Mutating a minibinder against an epoxide hydrolase domain protein

The target is a limonene-1,2-epoxide hydrolase domain-containing protein from Alphaproteobacteria.

Target sequence: MSPQQTVEAFIAHWNACDTDAIMAMCAVDIIYHNIPMDPVVGTAQMRAVVEGFMRDIARCDWQTHAIAASGNTVLTERTDIFQFKDGRTAAIRVMGTFDIGADGRITGWRDYFDSAEFQREFASPNGGA

Starting binder sequence: STLDLLDQAFDDFMAAFLIYIGQKNGRDGLDTEAGRRETARLFRKDQRAQRRFERLAMKVLAEDRAQ

Predicted complex (target, then binder):
């Protein structure tokens, strides 16, 4: 697969809520970085984060508006829509970048988003589950 | 169980992050010395919560591999 096709498949796995398929595309030493947070290094730690978020999510609808590859780096403009199990919906605009290694696995994933938008969309009025 | 602790550590990390960004993005988050100090304090608290979560995640992985 091309770098762009790899990222398109990765986003499709998120939209399928398929954590195993998501993690199978990642290099063991992946750097997963939601930019307002500190980076997470390694598939074990990344899986724990993904499973943590998925615990409260019923479905994902990540919409890619633009995608482009520059060599093995892929750039995306997205709106990531999440439907929570409690009926809430959150929508976050994201510019995300992906680095693809020589073996075709994702070695880096950086999502750039507005932390105030994240706070408004992800704050729980009920104080959690 | 270790899985219950991991779930709680994730919740603690997310809560610390939301408190930190609420302070940072608030009226005095970056504009006053007192606000910058509080923002820095909450950032460090969030970092510690993230690191605790990550350590527990690695412990869960190690227990899985031992089985």
């Amino acid at each position: 697969m091309s770098p762009q096709q790899t990222v398109e498949a990765f986003i499709a796995h998120w939209n399928a809520c398929d954590t195993d398929a998501i993690m199978a595309m990642c290099a063991v030493d992946i750097i997963y970085h939601n930019i307002p947070m500190d980076p997470v290094v390694g598939t074990a730690q990344m899986r724990a984060v993904v499973e943590g978020f998925m615990r409260d999510i019923a479905r994902c609808d990540w919409q890619t508006h633009a995608i482009a590859a520059s060599g093995n780096t892929v750039l995306t403009e997205r709106t990531d829509i999440f439907q929570f199990k409690d009926g809430r919906t959150a929508a976050i605009r994201v510019m995300g970048t992906f680095d693809i290694g020589a073996d075709g696995r994702i070695t880096g994933w950086r999502d750039y988003f507005d932390s105030a938008e994240f706070q408004r969309e992800f704050a729980s009025p009920n104080g959690g589950a | 169980s270790t899985l219950d602790l991991l779930d709680q550590a994730f919740d603690d990390f997310m809560a610390a992050f939301l408190i930190y960004i609420g302070q940072k993005n608030g009226r005095d988050g970056l504009d006053t010395e007192a606000g910058r100090r509080e923002t820095a304090r909450l950032f460090r608290k969030d970092q510690r919560a993230q690191r605790r979560f990550e350590r527990l995640a690695m412990k869960v992985l190690a227990e899985d591999r031992a089985q």

All structures and outcomes here are computed predictions, untested by experiment.

Are the binder mutations G22Q and E54D, taken together, harmful or helpful to the complex? Prediction: Harmful. On the binder's second helix, E54 rests against target Q45, whereas the shorter aspartate only grazes Q45 and V40. Position 22 hardly reaches target Q119 either way. The mutant also loses the hydrogen bond from N25 to target S115 and the salt bridge from R51 to target D38. The starting design remains the baseline.

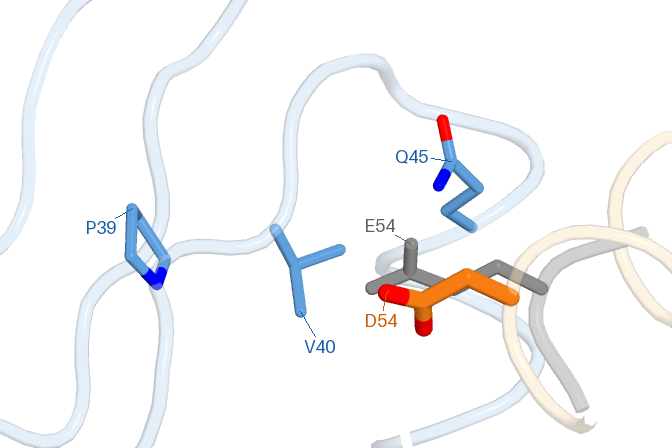
E54D beside target P39, V40 and Q45, with the old side chain gray, the new one orange and target residues blue. The close-ups each come from a single predicted structure, whose polar contacts are dashed; a bond that most other predictions lack is treated as absent in the text.

Can you tell whether Q50R damages the interface? Prediction: Yes, binding likely suffers badly. Q50, on the binder's second helix, hydrogen-bonds to the backbone of target D38, and the mutant finds no reliable binding position. Arginine may be too bulky here, despite the nearby acid.

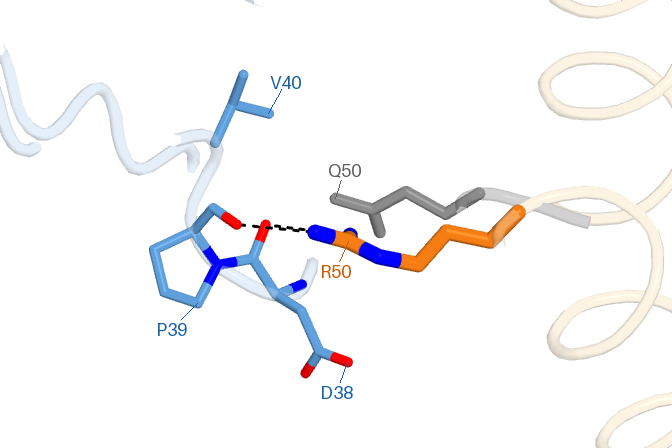
Q50R with target D38, P39 and V40.

Does combining F17I with Q47N hurt binding? Prediction: Yes, severely. Binder F17 lies against target P36, M37 and F118, while binder Q47 hydrogen-bonds to target D38. No convincing complex forms with the smaller replacements. Either might fall short of its partners.

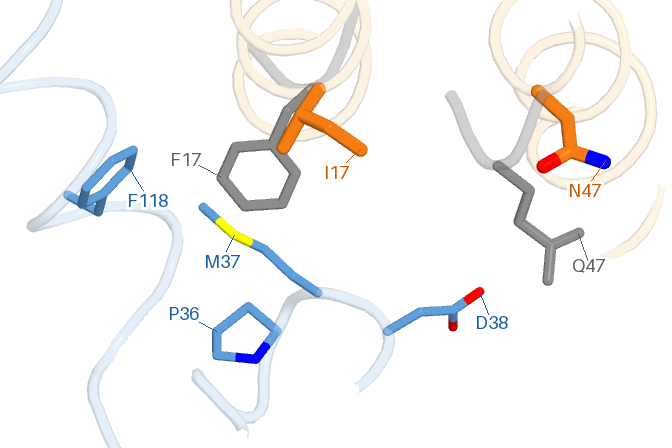
F17I and Q47N overlaid on the baseline pose, with target P36, M37, D38 and F118.

Could you say whether Q47G is likely to hurt the interaction? Prediction: Yes, it likely hurts a great deal. Glycine removes the side chain that bonds to target D38, and the binder's placement becomes uncertain. That bond may be important, though glycine could also loosen the second helix.

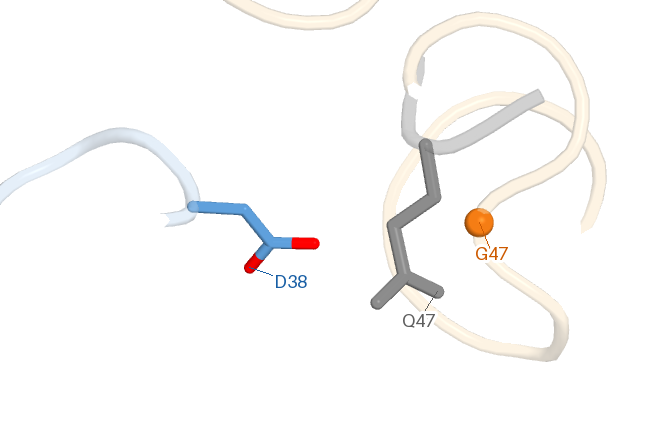
Q47G overlaid on the baseline pose beside target D38.

Is F53I with L61I harmful or helpful? Prediction: Very harmful. Along the second helix, the binder's F53 covers target A48 and V49, and its L61 meets target A44. The mutant has no dependable pose. Isoleucine, which branches close to the backbone, may cover this hydrophobic stretch poorly, but neither mutation is tested alone.

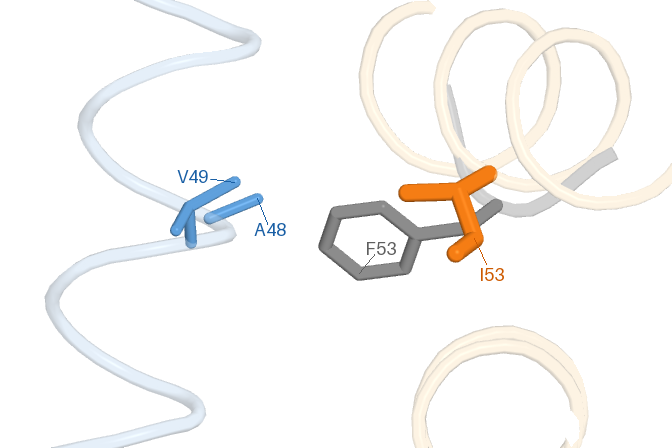
Binder F53I overlaid on the baseline pose, with target A48 and V49.

Would you expect F10T with F43R to damage the interface? Prediction: Yes, binding likely suffers greatly. F10, on the binder's first helix, nestles against target V49, G52 and F53, while binder F43 only brushes target D38. The mutant cannot be placed with confidence, and losing the well-packed ring at position 10 seems the likelier cause.

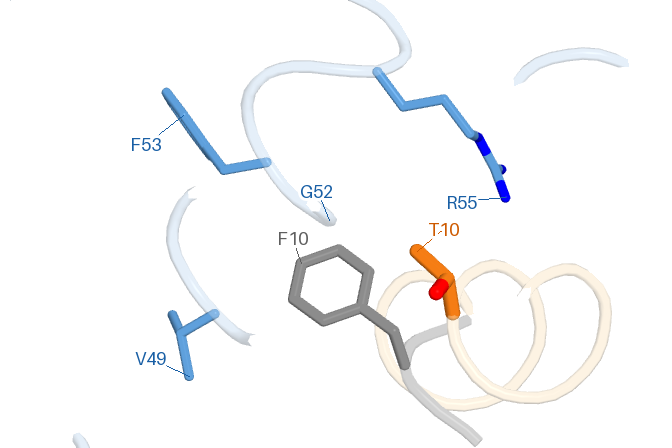
F10T among target V49, G52, F53 and R55.

Does F43K alone hurt binding? Prediction: No, it helps greatly. The phenylalanine on the second helix scarcely reaches target D38, and the lysine makes no lasting target contact in this mutant, so direct contacts do not explain the gain. A positive charge may suit the surroundings of that acid better than a hydrophobic ring. This mutant becomes the baseline.

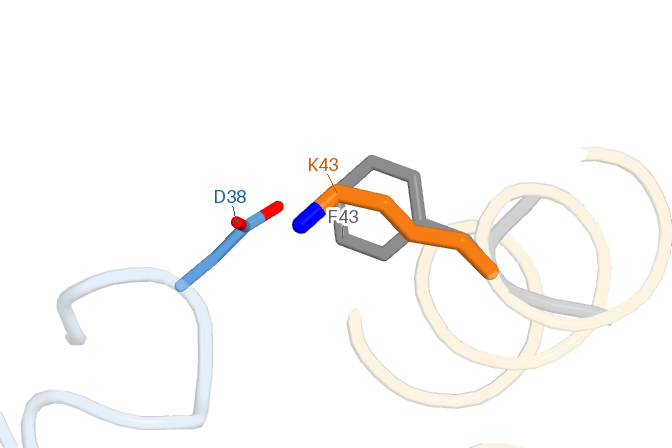
F43K near target D38.

Is D7Q with M14K likely to hurt the interaction? Prediction: Yes, and badly. On the binder's first helix, D7 forms a salt bridge with target R55, and M14 sits against target M37 and F53. No trustworthy pose remains. Glutamine gives up the negative charge and lysine brings a charge to a hydrophobic patch, so either could be responsible.

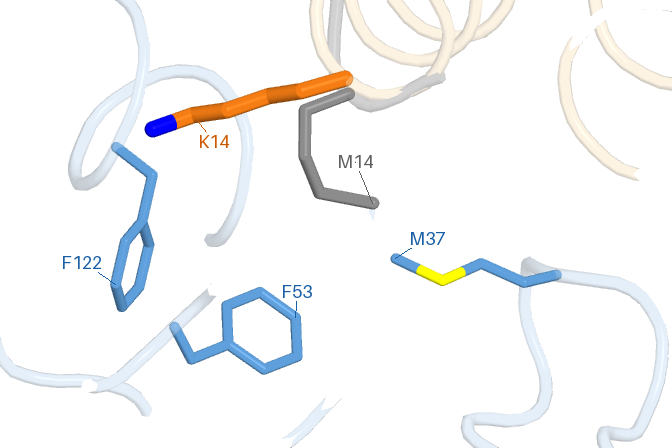
M14K overlaid on the baseline pose, with target M37, F53 and F122.

Are F13W and R27P together harmful or helpful? Prediction: Helpful. Binder F13 only skims target M37, whereas the larger tryptophan settles against target V49. Position 27, in the binder's loop, has no persistent target contact before or after. Better hydrophobic coverage, a stiffer loop or both could explain the gain, and both mutations join the baseline.

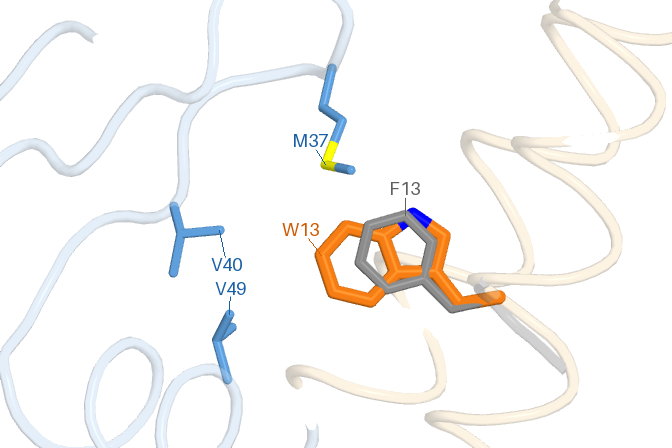
F13W with target M37, V40 and V49.

Can you tell whether L18R with E54L damages the interface? Prediction: No, binding likely holds. Binder position 18 trades packing against target F118 and Q119 for a backbone hydrogen bond with Q119, and leucine at 54 keeps the contact with target Q45. Elsewhere, target M37 gains binder W13 as a partner and loses binder M14. Such exchanges may cancel out, and the baseline stays.

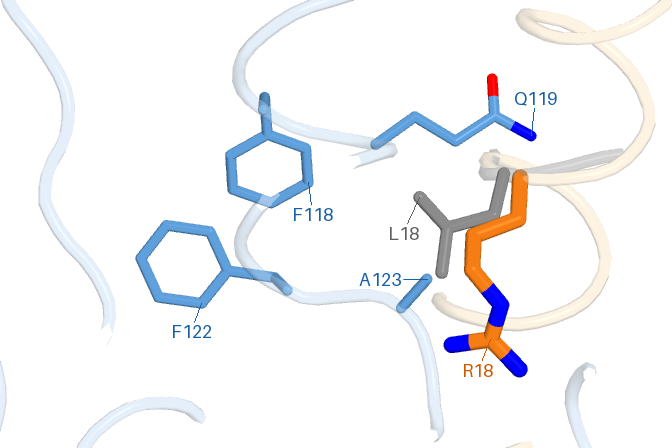
L18R with target F118, Q119, F122 and A123.

Does I21N with E54V hurt binding? Prediction: Yes, it hurts. On the binder's first helix, I21 leans on target S115 and Q119. Asparagine hydrogen-bonds to them, and valine at 54 still meets target Q45, but binder M14 leaves target M37 and binder Q50 loses some of its hold on the target's loop. The new bonds may not repay the cost of taking a polar group out of water.

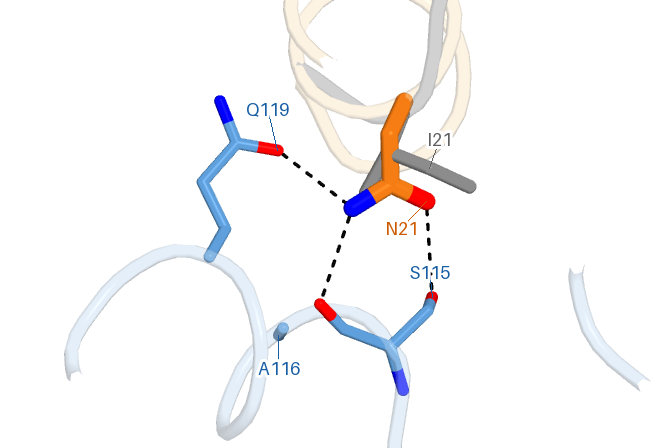
I21N with target S115, A116 and Q119.

Could you say whether I21W alone is likely to hurt the interaction? Prediction: Yes, it likely does. Tryptophan keeps the packing against target S115 but not Q119. Binder F17 also parts from target F118, and binder N25 and Q50 lose their hydrogen bonds to target S115 and D38, respectively. The site appears to suit a medium-sized hydrophobic side chain.

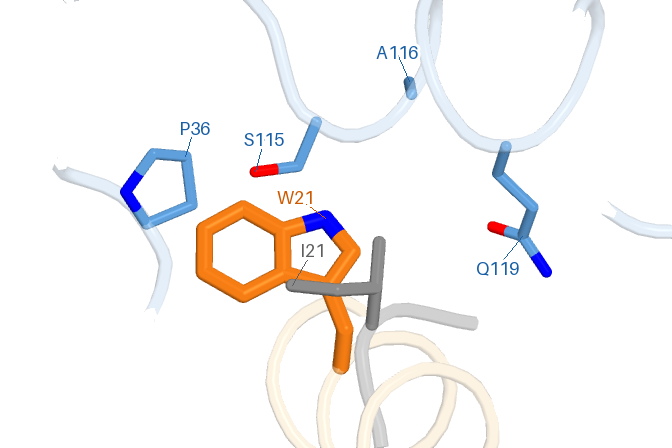
I21W with target P36, S115, A116 and Q119.

Is M58L with L61D harmful or helpful? Prediction: Helpful. These positions, late in the second helix, keep their partners, 58 against target Q45 and 61 against target A44, while binder L6 newly reaches target A48. A subtle settling of the helices may be involved, though the contacts cannot say which mutation matters. Both are carried into the baseline.

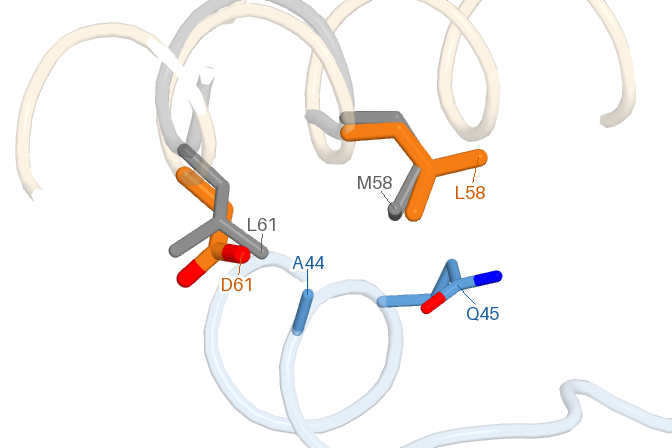
M58L and L61D with target A44 and Q45.

Would you expect Q50L to damage the interface? Prediction: No, binding likely stays about the same. Glutamine in this baseline hydrogen-bonds to the backbone of target D38 and P39. Leucine cannot, but it still lies against D38, and binder W13 picks up target M37. Those bonds seem dispensable here, suggesting that arginine's earlier trouble lies in its size or charge. The baseline keeps Q50.

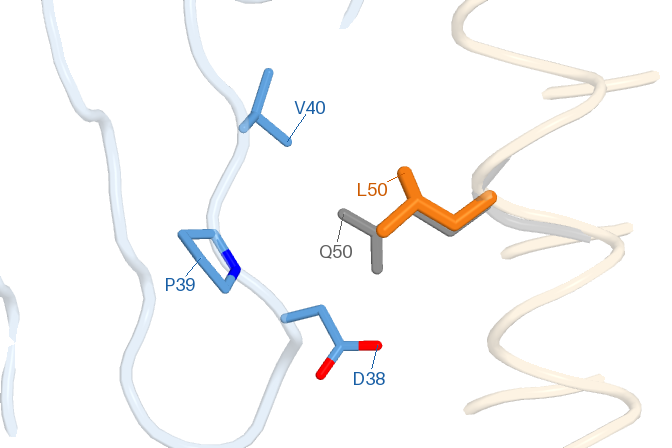
Q50L with target D38, P39 and V40.

Does D7W with W13N hurt binding? Prediction: Yes, severely. The first helix gives up the acid that pairs with target R55 and the ring that covers target V49, and no credible binding position emerges. The effects cannot be separated, but a tryptophan at 7 apparently does not make up for them.

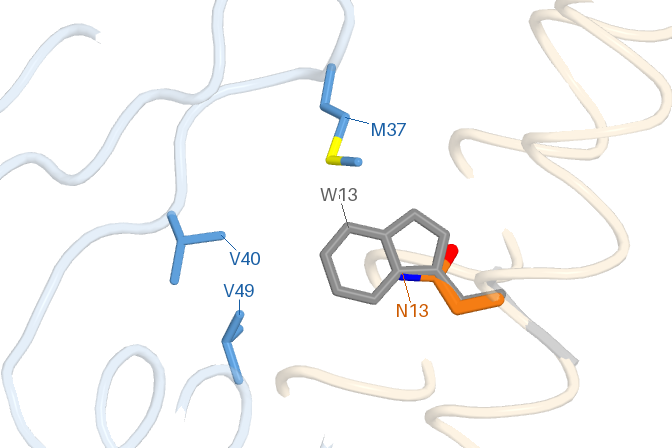
W13N overlaid on the baseline pose, with target M37, V40 and V49.

Is D7V with Q47K likely to hurt the interaction? Prediction: Yes, very much. Binder position 47 turns its hydrogen bond with target D38 into a salt bridge, while position 7 abandons target R55 for A48 and E51. The binder shifts, separating its F10, W13 and M14 from target G52, V49 and F53, respectively. The new contacts seem a poor substitute for the original fit.

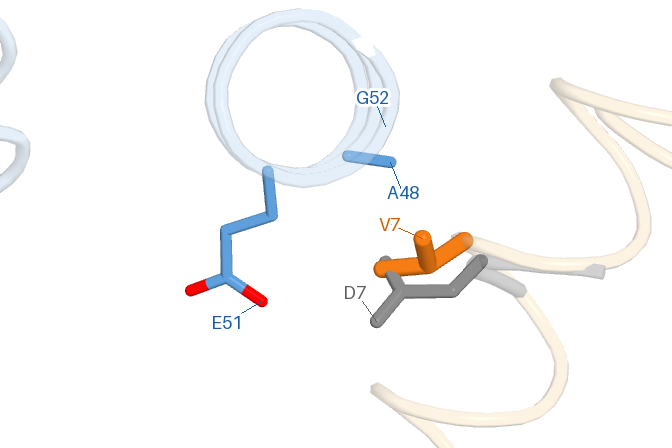
D7V with target A48, E51 and G52, the baseline binder overlaid on the mutant's pose.

Are A57E and L58R together harmful or helpful? Prediction: Very harmful. Binder A57 only grazes target A44, Q45 and A48, while glutamate presses against them and hydrogen-bonds to Q45. Arginine at 58, however, keeps little of leucine's contact with Q45, and binder L6, L18 and D61 lose target A48, A123 and A44, respectively. Extra bulk here may pry other parts of the interface apart.

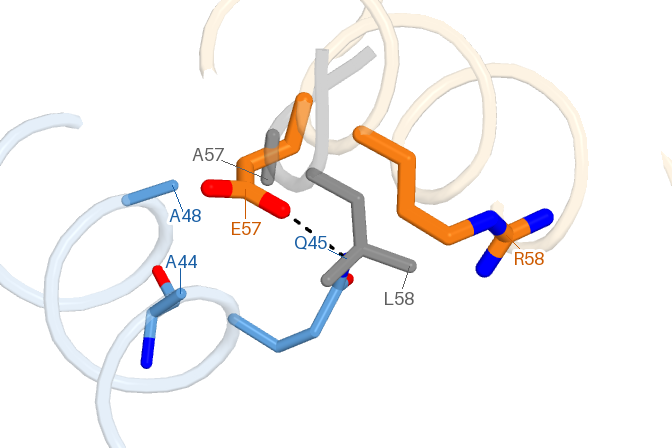
A57E and L58R with target A44, Q45 and A48.

Can you tell whether F10K with L18Q damages the interface? Prediction: Yes, binding likely suffers greatly. Where binder F10 covers target G52 and F53, lysine stays against F53, bonds to its backbone and pairs with target D56. Glutamine at 18 retains target Q119 but loses F118 and A123. The binder moves, breaking its D11 salt bridge to target R55 and its W13 contact with target V49. Since position 18 tolerates arginine in another mutant, the missing ring is the likelier cause.

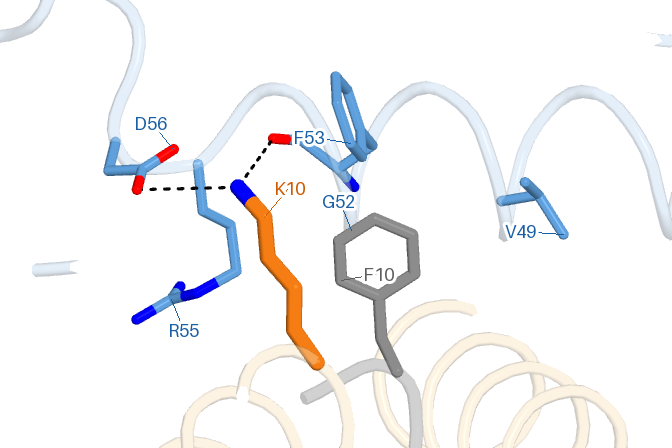
F10K with target V49, G52, F53, R55 and D56.

The best design overall carries F13W, R27P, F43K, M58L and L61D, and its predicted complex ranks far above the starting one.

Final binder sequence: STLDLLDQAFDDWMAAFLIYIGQKNGPDGLDTEAGRRETARLKRKDQRAQRRFERLALKVDAEDRAQ

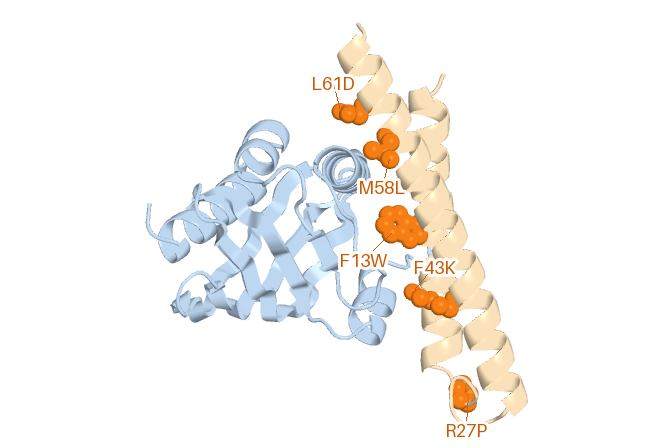
The whole final complex, with the target pale blue, the binder pale orange and the side chains that differ from the start as orange spheres.

What, then, does this target want from a binder? The predictions favor a hydrophobic face on the first helix: aromatic rings at 10, 13 and 17 and methionine at 14, covering target P36, M37, V49, G52, F53 and F118, with isoleucine at 21 against target S115 and Q119. Acids at 7 and 11 pair with target R55. Much of this evidence comes from paired mutations, so individual roles remain inferences.

On the second helix, the predictions favor glutamine at 47 and lysine at 43, which in the final model form a hydrogen bond and a salt bridge, respectively, with target D38. They also favor binder F53 over target A48 and V49, a small residue at 57, and leucine at 58 together with aspartate at 61. Position 50 accepts glutamine or leucine. They disfavor arginine at 50, glycine at 47, tryptophan at 21 and polar replacements at 10, 13 or 14, and they warn against trading established packing for extra hydrogen bonds or salt bridges.